# Shaping a minibinder for a GntR-type protein

The target is an HTH gntR-type domain-containing protein from Micrococcales.

Target sequence: MAGIDVVRERRTRSDDVYRRLRDAIVDGELRPGERLRDAELAESLGASATPVRHALARLAEQGLVEMHRNSATRVAPLDLDHIRDAIALFGDSWIGSVRHAMPHVQEDDVAYLVELTDDMSAAGRARDVLAYGVALRTIAIGFARLEGNALRESVIELLGPQIRRFTQRSAGSFDWAANERSTREIREAIVRRDAVQTRAALVILFDDVLPGVVDRTAARAR

Starting binder sequence: MRRRFRGRLPDSLFDDYELLGRHYGVPEEEIDEMEEIFEERDDETSDALFDWIMSIVREYIYRR

Modelled complex:
């Protein structure tokens, strides 16, 4: 009886509201630029206004919602120029961490980082953008933490969800062969603990491979 | 003195690991366990959670 009740209960806590709104935004059910009205969302979700407002604030912190005083709350637009800038800053932040982080890398860290690059390769074989992006972001956070730079970690965390929303909607624009070559180069550089090689591989990923996804997405939208 | 590589996952990254788990068919009861462990907020629990998440994700991904 209790298990059935738990499965059937409507949860109105902010975590439940947050996840439902997040998924709707990422899946495109709530479209880029769409106005979000607290009362309508509360009614639709079976929640009161307070958890809805809290969830919208959390989504705004992640760049998925635009929330301004005296302005309508909206799903953040999907601006390709903004996404190019986010990819560049994400890449620059990670590339900048490499020489500071590499002296702190131990054998166990190499093992974990290499396994994550293998996850990226497996995701590429499955053409799974989410699995690829999650593994990539986990490696980037790892470098920021090995460096010990909380500000760099914060920048990477800020940009990740915004880039993920774009890539989820642009899976068909990925060049998986180019992605796999990039992943292999990153893996080799990490195995060698070679900061120069690691930075070079990341430059190719963030200056060529990922911007290529944006370019192909833009061409398809015409 | 060792800088922590794994530590507590950022909230948005943990959210994406949950979404990935659901995408590959991880049972909701395991997802609920991940959430409960994530809320404990200590470093040792966070390291164990990361290892557990990666084990589940790899099991489901590599089977395909």
């Amino acid at each position: 009886m209790a298990g059935i009740d738990v499965v059937r209960e409507r949860r109105t806590r902010s975590d439940d509201v947050y996840r439902r709104l997040r998924d709707a935004i990422v899946d495109g059910e709530l479209r880029p630029g769409e106005r979000l009205r607290d009362a309508e969302l509360a009614e639709s979700l079976g929640a009161s206004a307070t958890p809805v407002r809290h969830a919208l604030a959390r989504l705004a912190e992640q760049g998925l919602v635009e929330m301004h005083r005296n302005s309508a709350t909206r799903v953040a637009p999907l601006d390709l120029d903004h996404i190019r800038d986010a990819i560049a800053l994400f890449g620059d932040s990670w590339i900048g961490s490499v020489r500071h982080a590499m002296p702190h890398v131990q054998e166990d860290d190499v093992a974990y980082l290499v396994e994550l690059t293998d996850d990226m390769s497996a995701a590429g074989r499955a053409r799974d953008v989410l699995a690829y992006g999650v593994a990539l972001r986990t490696i980037a956070i790892g470098f920021a933490r090995l460096e010990g730079n909380a500000l760099r970690e914060s920048v990477i965390e800020l940009l990740g969800p915004q880039i993920r929303r774009f890539t989820q909607r642009s899976a068909g624009s990925f060049d998986w062969a180019a992605n796999e070559r990039s992943t292999r180069e990153i893996r080799e550089a990490i195995v060698r603990r070679d900061a120069v090689q690691t930075r070079a591989a990341l430059v190719i990923l963030f200056d060529d491979v990922l911007p290529g996804v944006v370019d192909r997405t833009a061409a398809r939208a015409r | 003195m060792r800088r922590r590589f794994r530590g507590r996952l950022p909230d948005s990254l943990f959210d994406d690991y949950e979404l990935l788990g659901r995408h590959y068919g991880v049972p909701e009861e395991e997802i609920d366990e991940m959430e409960e462990i994530f809320e404990e907020r200590d470093d040792e629990t966070s390291d164990a959670l990361f290892d557990w998440i990666m084990s589940i994700v790899r099991e489901y991904i590599y089977r395909r």

The structures and binding effects described here may be plausible, but all are computed and none is measured.

## The binder's helices and their polar contacts

In the starting binder, our first reference, R6 hydrogen-bonds through its backbone to target R145, and E35 forms a salt bridge with target R19. What happens when R6I/E35L makes both side chains hydrophobic?

Result: Predicted binding is weaker. I6 keeps the backbone bond, while L35 gives up the salt bridge and rests against target R11. The lost charge pair may matter, but either substitution could be responsible.

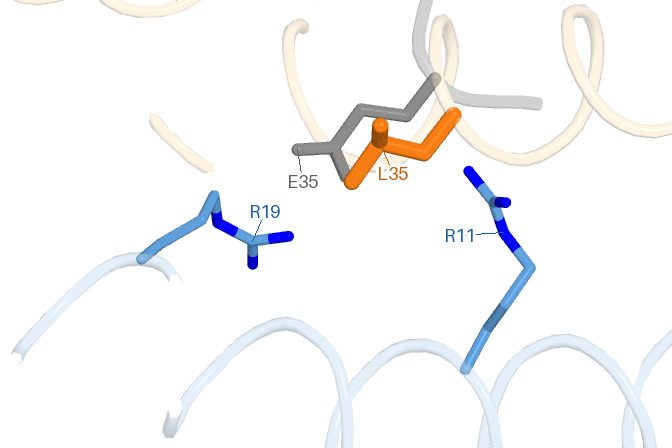
E35L beside target R11 and R19, with the old side chain in gray, the new one in orange and target residues in blue. The close-ups each come from a single predicted structure, whose polar contacts are dashed; the description keeps to bonds found in a majority of the models.

Binder Y17 lies against target V134 and hydrogen-bonds to target T138. How does Y17F/E35D fare, removing that hydroxyl and shortening the acid that pairs with target R19?

Result: Computed binding goes down. The mutant cannot be placed reliably on the target, so there are no new contacts to explain the decline.

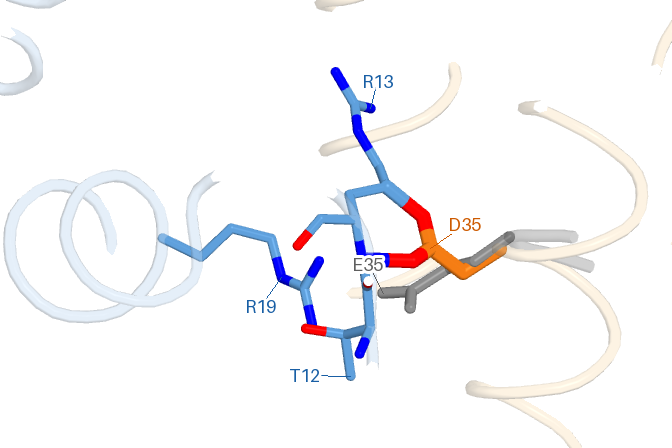
E35D with target T12, R13 and R19.

Another binder tyrosine, Y24, touches target D128 and hydrogen-bonds to it. What does Y17F/Y24L do, taking away both this hydroxyl and the one that reaches target T138?

Result: The modelled interaction gets much weaker. Again the binder's position is uncertain. Both uncertain mutants share Y17F, which casts suspicion on that substitution without isolating it.

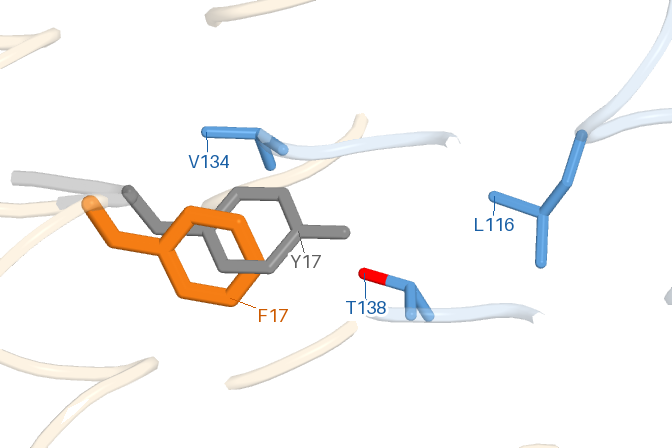
Y17F among target L116, V134 and T138.

On the binder's third helix, M54 sits against target L116. What follows from Y24L/M54L, which puts leucine there and in place of the tyrosine bonded to target D128?

Result: This mutant is predicted to bind far more tightly and becomes the reference. L54 contacts target Y112. L24 only grazes target D128, which now takes a hydrogen bond from binder H23 and a salt bridge from binder R64. Better hydrophobic packing and new partners for the aspartate may both contribute. Since Y24L is accommodated here, Y17F looks the likelier cause of the previous loss.

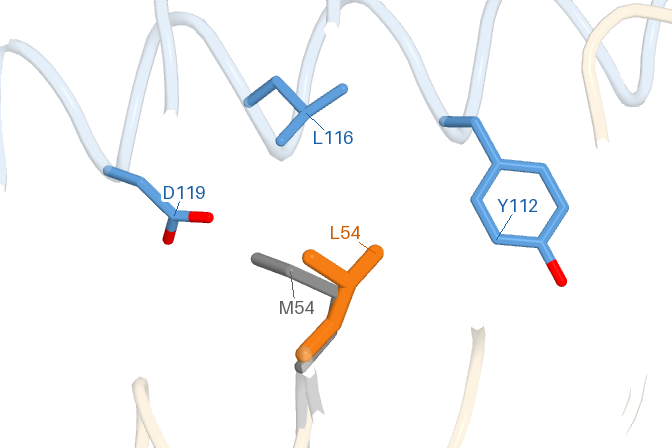
M54L with target Y112, L116 and D119.

Binder I37 has no consistent contact with the target, and I61 just brushes target A122 and A131. Does I37A/I61L make a difference?

Result: Computed binding goes up, and both substitutions join Y24L/M54L in the reference. A37 still has no lasting contact, but L61 settles against target D119, as does binder Y62. Leucine branches farther from the backbone than isoleucine and may fit this surface better, although alanine's preference for helices could also help.

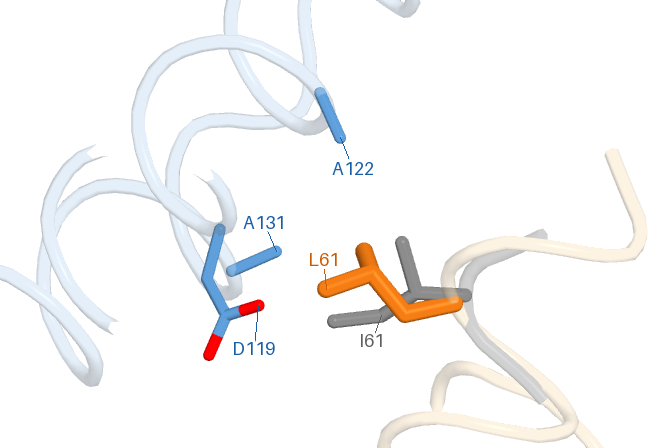
I61L near target D119, A122 and A131.

## The charged patches around target R22 and D119

In this reference, binder L19 touches target R22, D23 and R164. Binder Y62 lies over target D119 and A122 and hydrogen-bonds to target D118 and D119. What is the effect of L19A/Y62R?

Result: The pair is computed to be strongly unfavorable. A19 scarcely reaches target L130 and R164, while R62 forms a salt bridge with target D119. The new charge pair apparently cannot make up for the lost packing and hydrogen bonds.

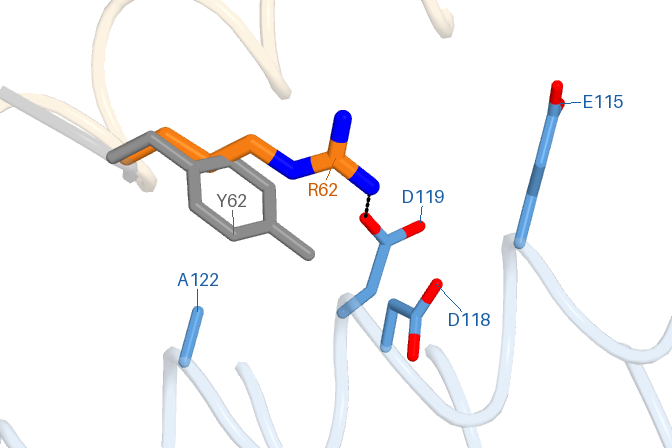
Y62R with target E115, D118, D119 and A122.

Binder E39 pairs with target R19 but also sits near the negative charge of target D15. How does Y17L/E39D turn out, shortening this acid and replacing the tyrosine at target V134 and T138?

Result: Predicted binding is much weaker. D39 keeps both the attraction and the repulsion, and also touches target R11. L17 still meets target V134 but cannot hydrogen-bond to target T138. That missing bond is a plausible cause, consistent with the Y17F mutants.

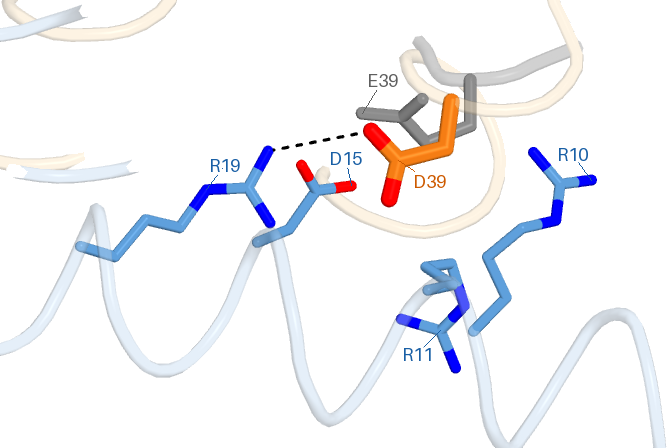
E39D amid target R10, R11, D15 and R19.

Binder E18 forms salt bridges with target R19 and R22, and the backbone of binder R6 bonds to target R145. What does R6G/E18K bring?

Result: The modelled interaction gets weaker. G6 retains only a glancing contact with target R145, and K18 puts a positive charge near target R19. Repulsion, a more flexible loop, or both could account for the drop.

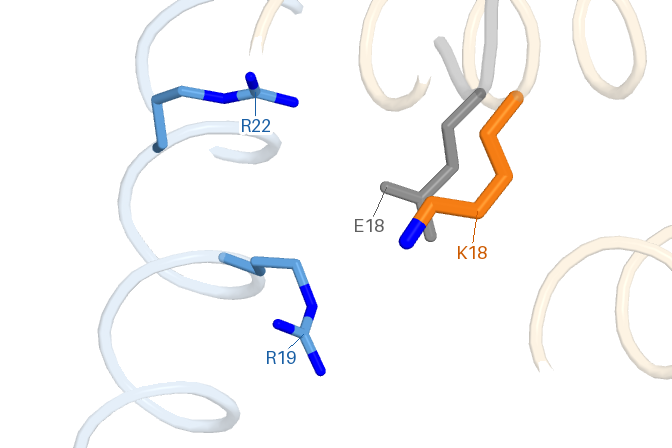
E18K beside target R19 and R22.

Binder D16 touches target V134 and forms salt bridges with target R137 and R164. A helical turn away, L19 meets target R22, D23 and R164. What if both become tyrosine, in D16Y/L19Y?

Result: Computed binding falls sharply. No dependable arrangement of the complex emerges. Removing an acid from between arginines could be costly, as could the added bulk, but neither idea can be checked against contacts.

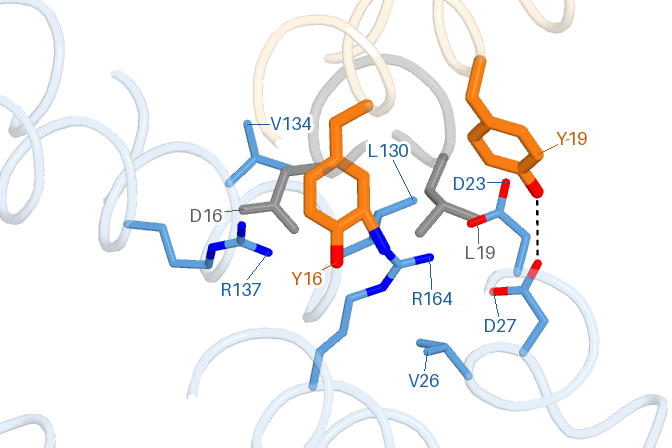
D16Y/L19Y with target D23, V26, L130, V134, R137 and R164.

Binder R58 pairs with target E115 and D119, while L24 makes only light contact with target D128. Which way does L24F/R58D move the prediction?

Result: The mutant is predicted to bind far more weakly. F24 merely skims target D128 and A131, whereas D58 now faces the acids that arginine attracted. Turning attraction into repulsion is the most likely explanation.

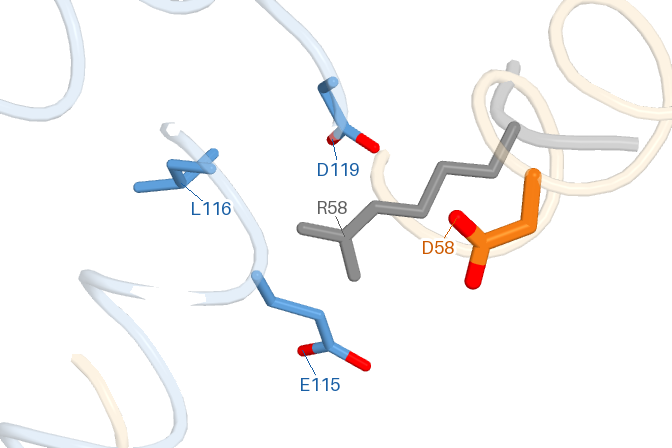
R58D with target E115, L116 and D119.

Binder E40 lies just within reach of target V7. What happens in E40N/Y62R, which neutralizes it and again replaces the tyrosine at target D118, D119 and A122?

Result: The combination is computed to be unfavorable. Neither N40 nor R62 holds a steady contact with the target. Because E40 touched so little, losing the tyrosine is the likelier cause, and arginine seems an unreliable stand-in across both Y62R mutants.

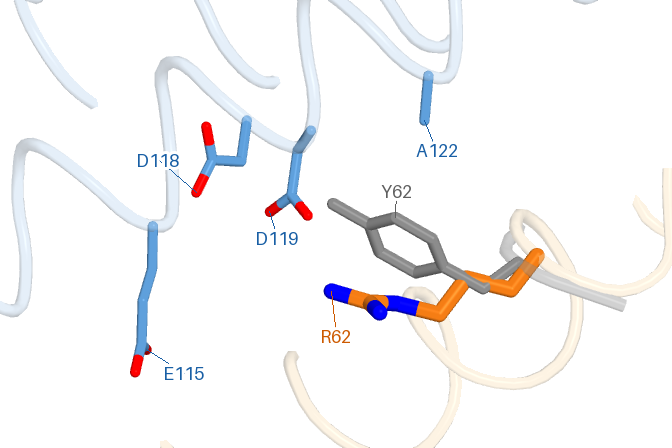
Y62R alongside target E115, D118, D119 and A122.

## The binder's first helix and the loop before it

Binder D15 rests against target Y18 and R22, with a hydrogen bond to the former and a salt bridge to the latter. Its neighbor D16 pairs with target R137 and R164. What comes of neutralizing both with D15N/D16L?

Result: The modelled interaction gets far weaker, and the binder's placement is too uncertain to read contacts from. As with D16Y/L19Y, losing the salt bridges of D16 is a reasonable suspect.

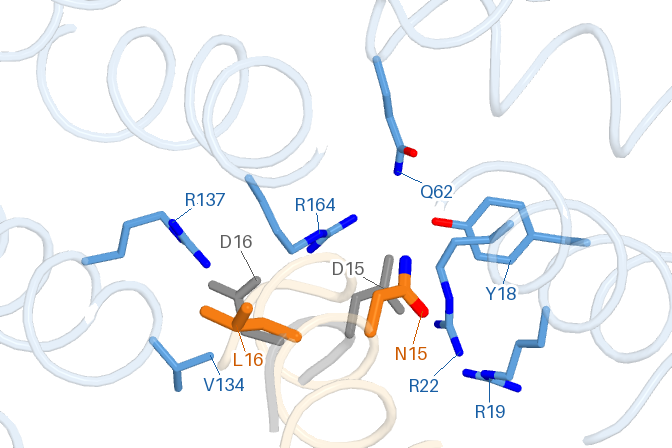
D15N/D16L laid onto the reference pose, with target Y18, R22, V134, R137 and R164.

Binder F5 leans on target R145, and L24 grazes target D128. How does F5Y/L24Y compare, adding a hydroxyl in the loop and restoring the starting tyrosine at position 24?

Result: Computed binding goes down steeply. Y5 lies against target Y112 and G142. Y24 regains its hydrogen bond to target D128, but binder H23 and R64 lose their packing there, and R64 loses its salt bridge. This roughly mirrors Y24L/M54L and suggests that tyrosine displaces better partners, though F5Y may share the blame.

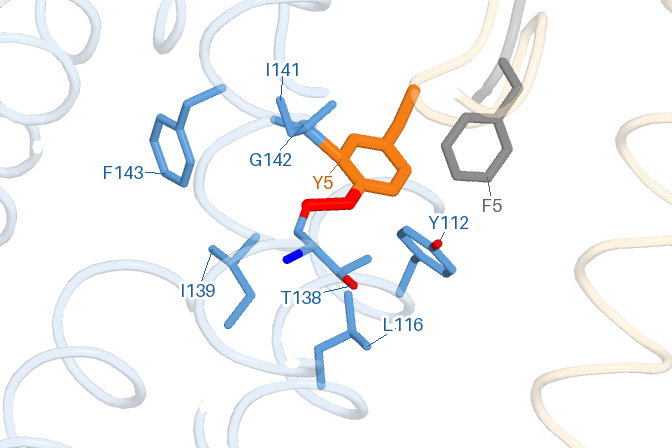
F5Y with target Y112, T138, I141 and G142, the reference binder laid onto the mutant's pose.

Binder R4 touches target Y112, and binder D15 engages target Y18 and R22. What does methionine do at both sites, in R4M/D15M?

Result: Predicted binding is about the same, so the reference stays. M4 spreads across target D109, Y112, L113, G142 and L146. M15 still touches target Y18 but loses the hydrogen bond and salt bridge. A gain may offset a loss, or neither may matter much. Either way, the binder can do without D15 here, which points further toward D16 in the D15N/D16L result.

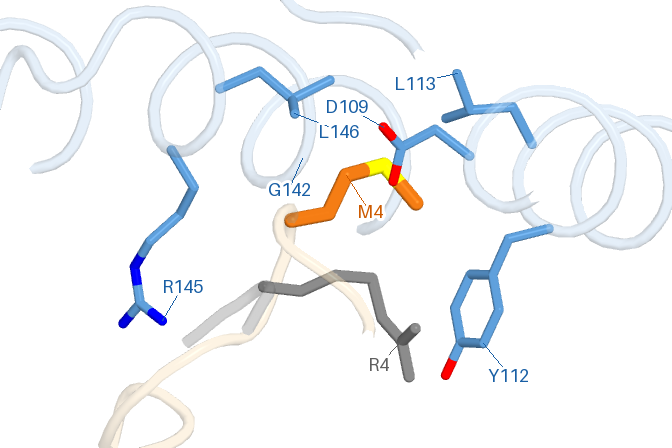
R4M among target D109, Y112, L113, G142, R145 and L146.

Binder L19 sits by target R22, D23 and R164, and R58 bridges target E115 and D119. How do aromatic rings perform in their place, in L19F/R58Y?

Result: The change is computed to be very unfavorable. The binder shifts on the target, with F19 against target D23, V26 and L130. Y58 contacts target D119 and A131 and hydrogen-bonds to the target backbone at A131 and A135. These contacts evidently do not compensate, perhaps because the arginine's salt bridges are gone or because F19 needs more room.

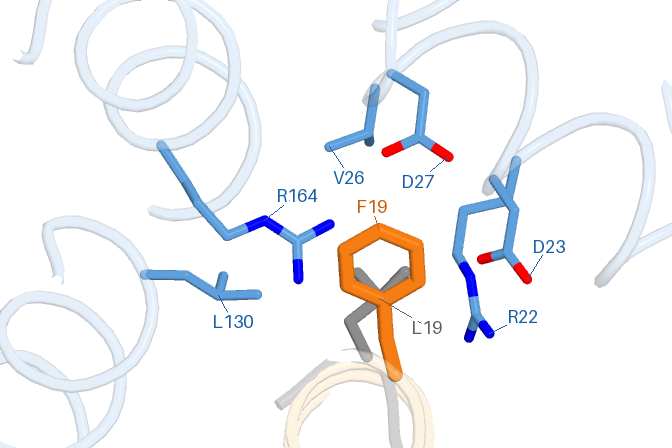
L19F with target R22, D23, V26, L130 and R164.

What about F5E/L19W, which offers an acid where binder F5 touches target R145, and a tryptophan where L19 meets target R22, D23 and R164?

Result: Predicted binding is far weaker. The modelled complex is unreliable, so it gives no evidence of a new salt bridge. The loop may need its hydrophobic ring, or tryptophan may be too large for its site.

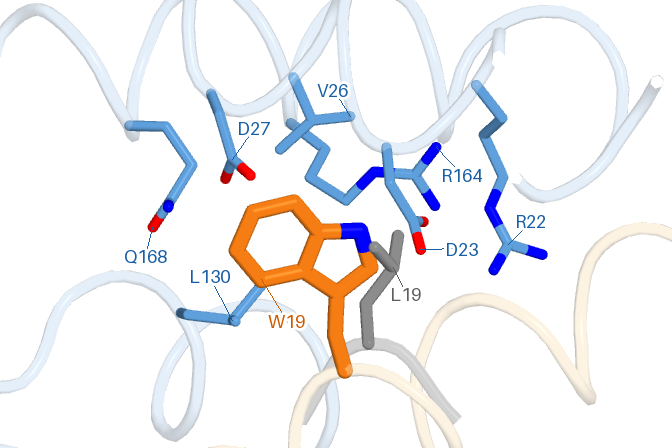
L19W laid onto the reference pose, with target R22, D23, V26, L130 and R164.

In the reference, binder E35 pairs with target R11. What is the outcome of L19I/E35A, which removes that acid and swaps the leucine by target R22, D23 and R164 for its isomer?

Result: Computed binding is essentially unchanged, and the reference is kept. I19 contacts target R22, V26 and L130, while A35 only brushes target R19. A similarly sized aliphatic residue seems acceptable at binder position 19. The salt bridge of E35 looks dispensable here, so the earlier losses with E35L and E35D may owe more to their companion substitutions.

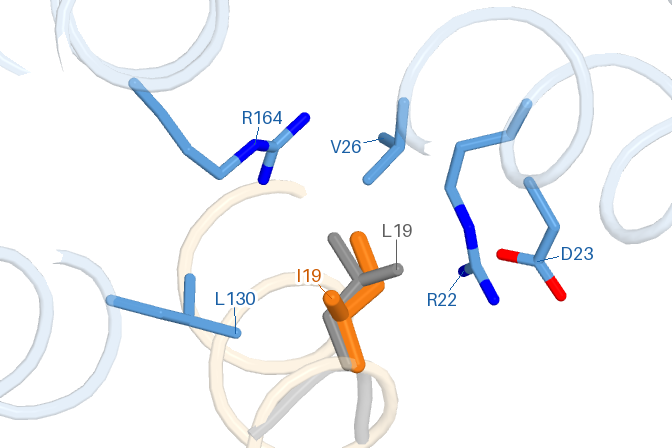
L19I beside target R22, D23, V26, L130 and R164.

## The interface as a whole

The best design overall carries Y24L/I37A/M54L/I61L and is predicted to bind much more tightly than the starting binder.

Final binder sequence: MRRRFRGRLPDSLFDDYELLGRHLGVPEEEIDEMEEAFEERDDETSDALFDWILSIVREYLYRR

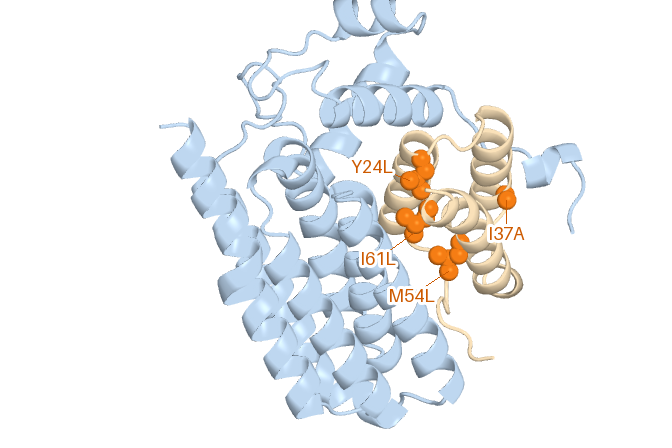
The final complex, with the target in pale blue, the binder in pale orange and the side chains that differ from the start as orange spheres.

Because every mutant changes two positions, the preferences of individual sites are inferences. On the binder's first helix, the predictions favor an acid at 16 for target R137 and R164, and a tyrosine at 17 that both covers target V134 and hydrogen-bonds to target T138. They also favor an acid at binder position 18, facing target R19 and R22, and leucine or isoleucine at 19. Leucine is preferred at 24, where it appears to leave target D128 available to binder H23 and R64.

On the third helix, the predictions favor arginine at 58 for target E115 and D119, with leucine at 54 against target Y112, and leucine at 61 and tyrosine at 62 around target D119. In the loop, they support keeping binder F5 and R6 beside target R145. Binder positions 4, 15, 35 and 37 look more forgiving.

The changes to avoid, by these predictions, are reversing the binder's charge at 18 or 58, removing the acid at 16, replacing the tyrosines at 17 or 62, and putting alanine at 19 or an aromatic ring at 19 or 24. A new hydrogen bond or salt bridge should always be weighed against the contacts it displaces.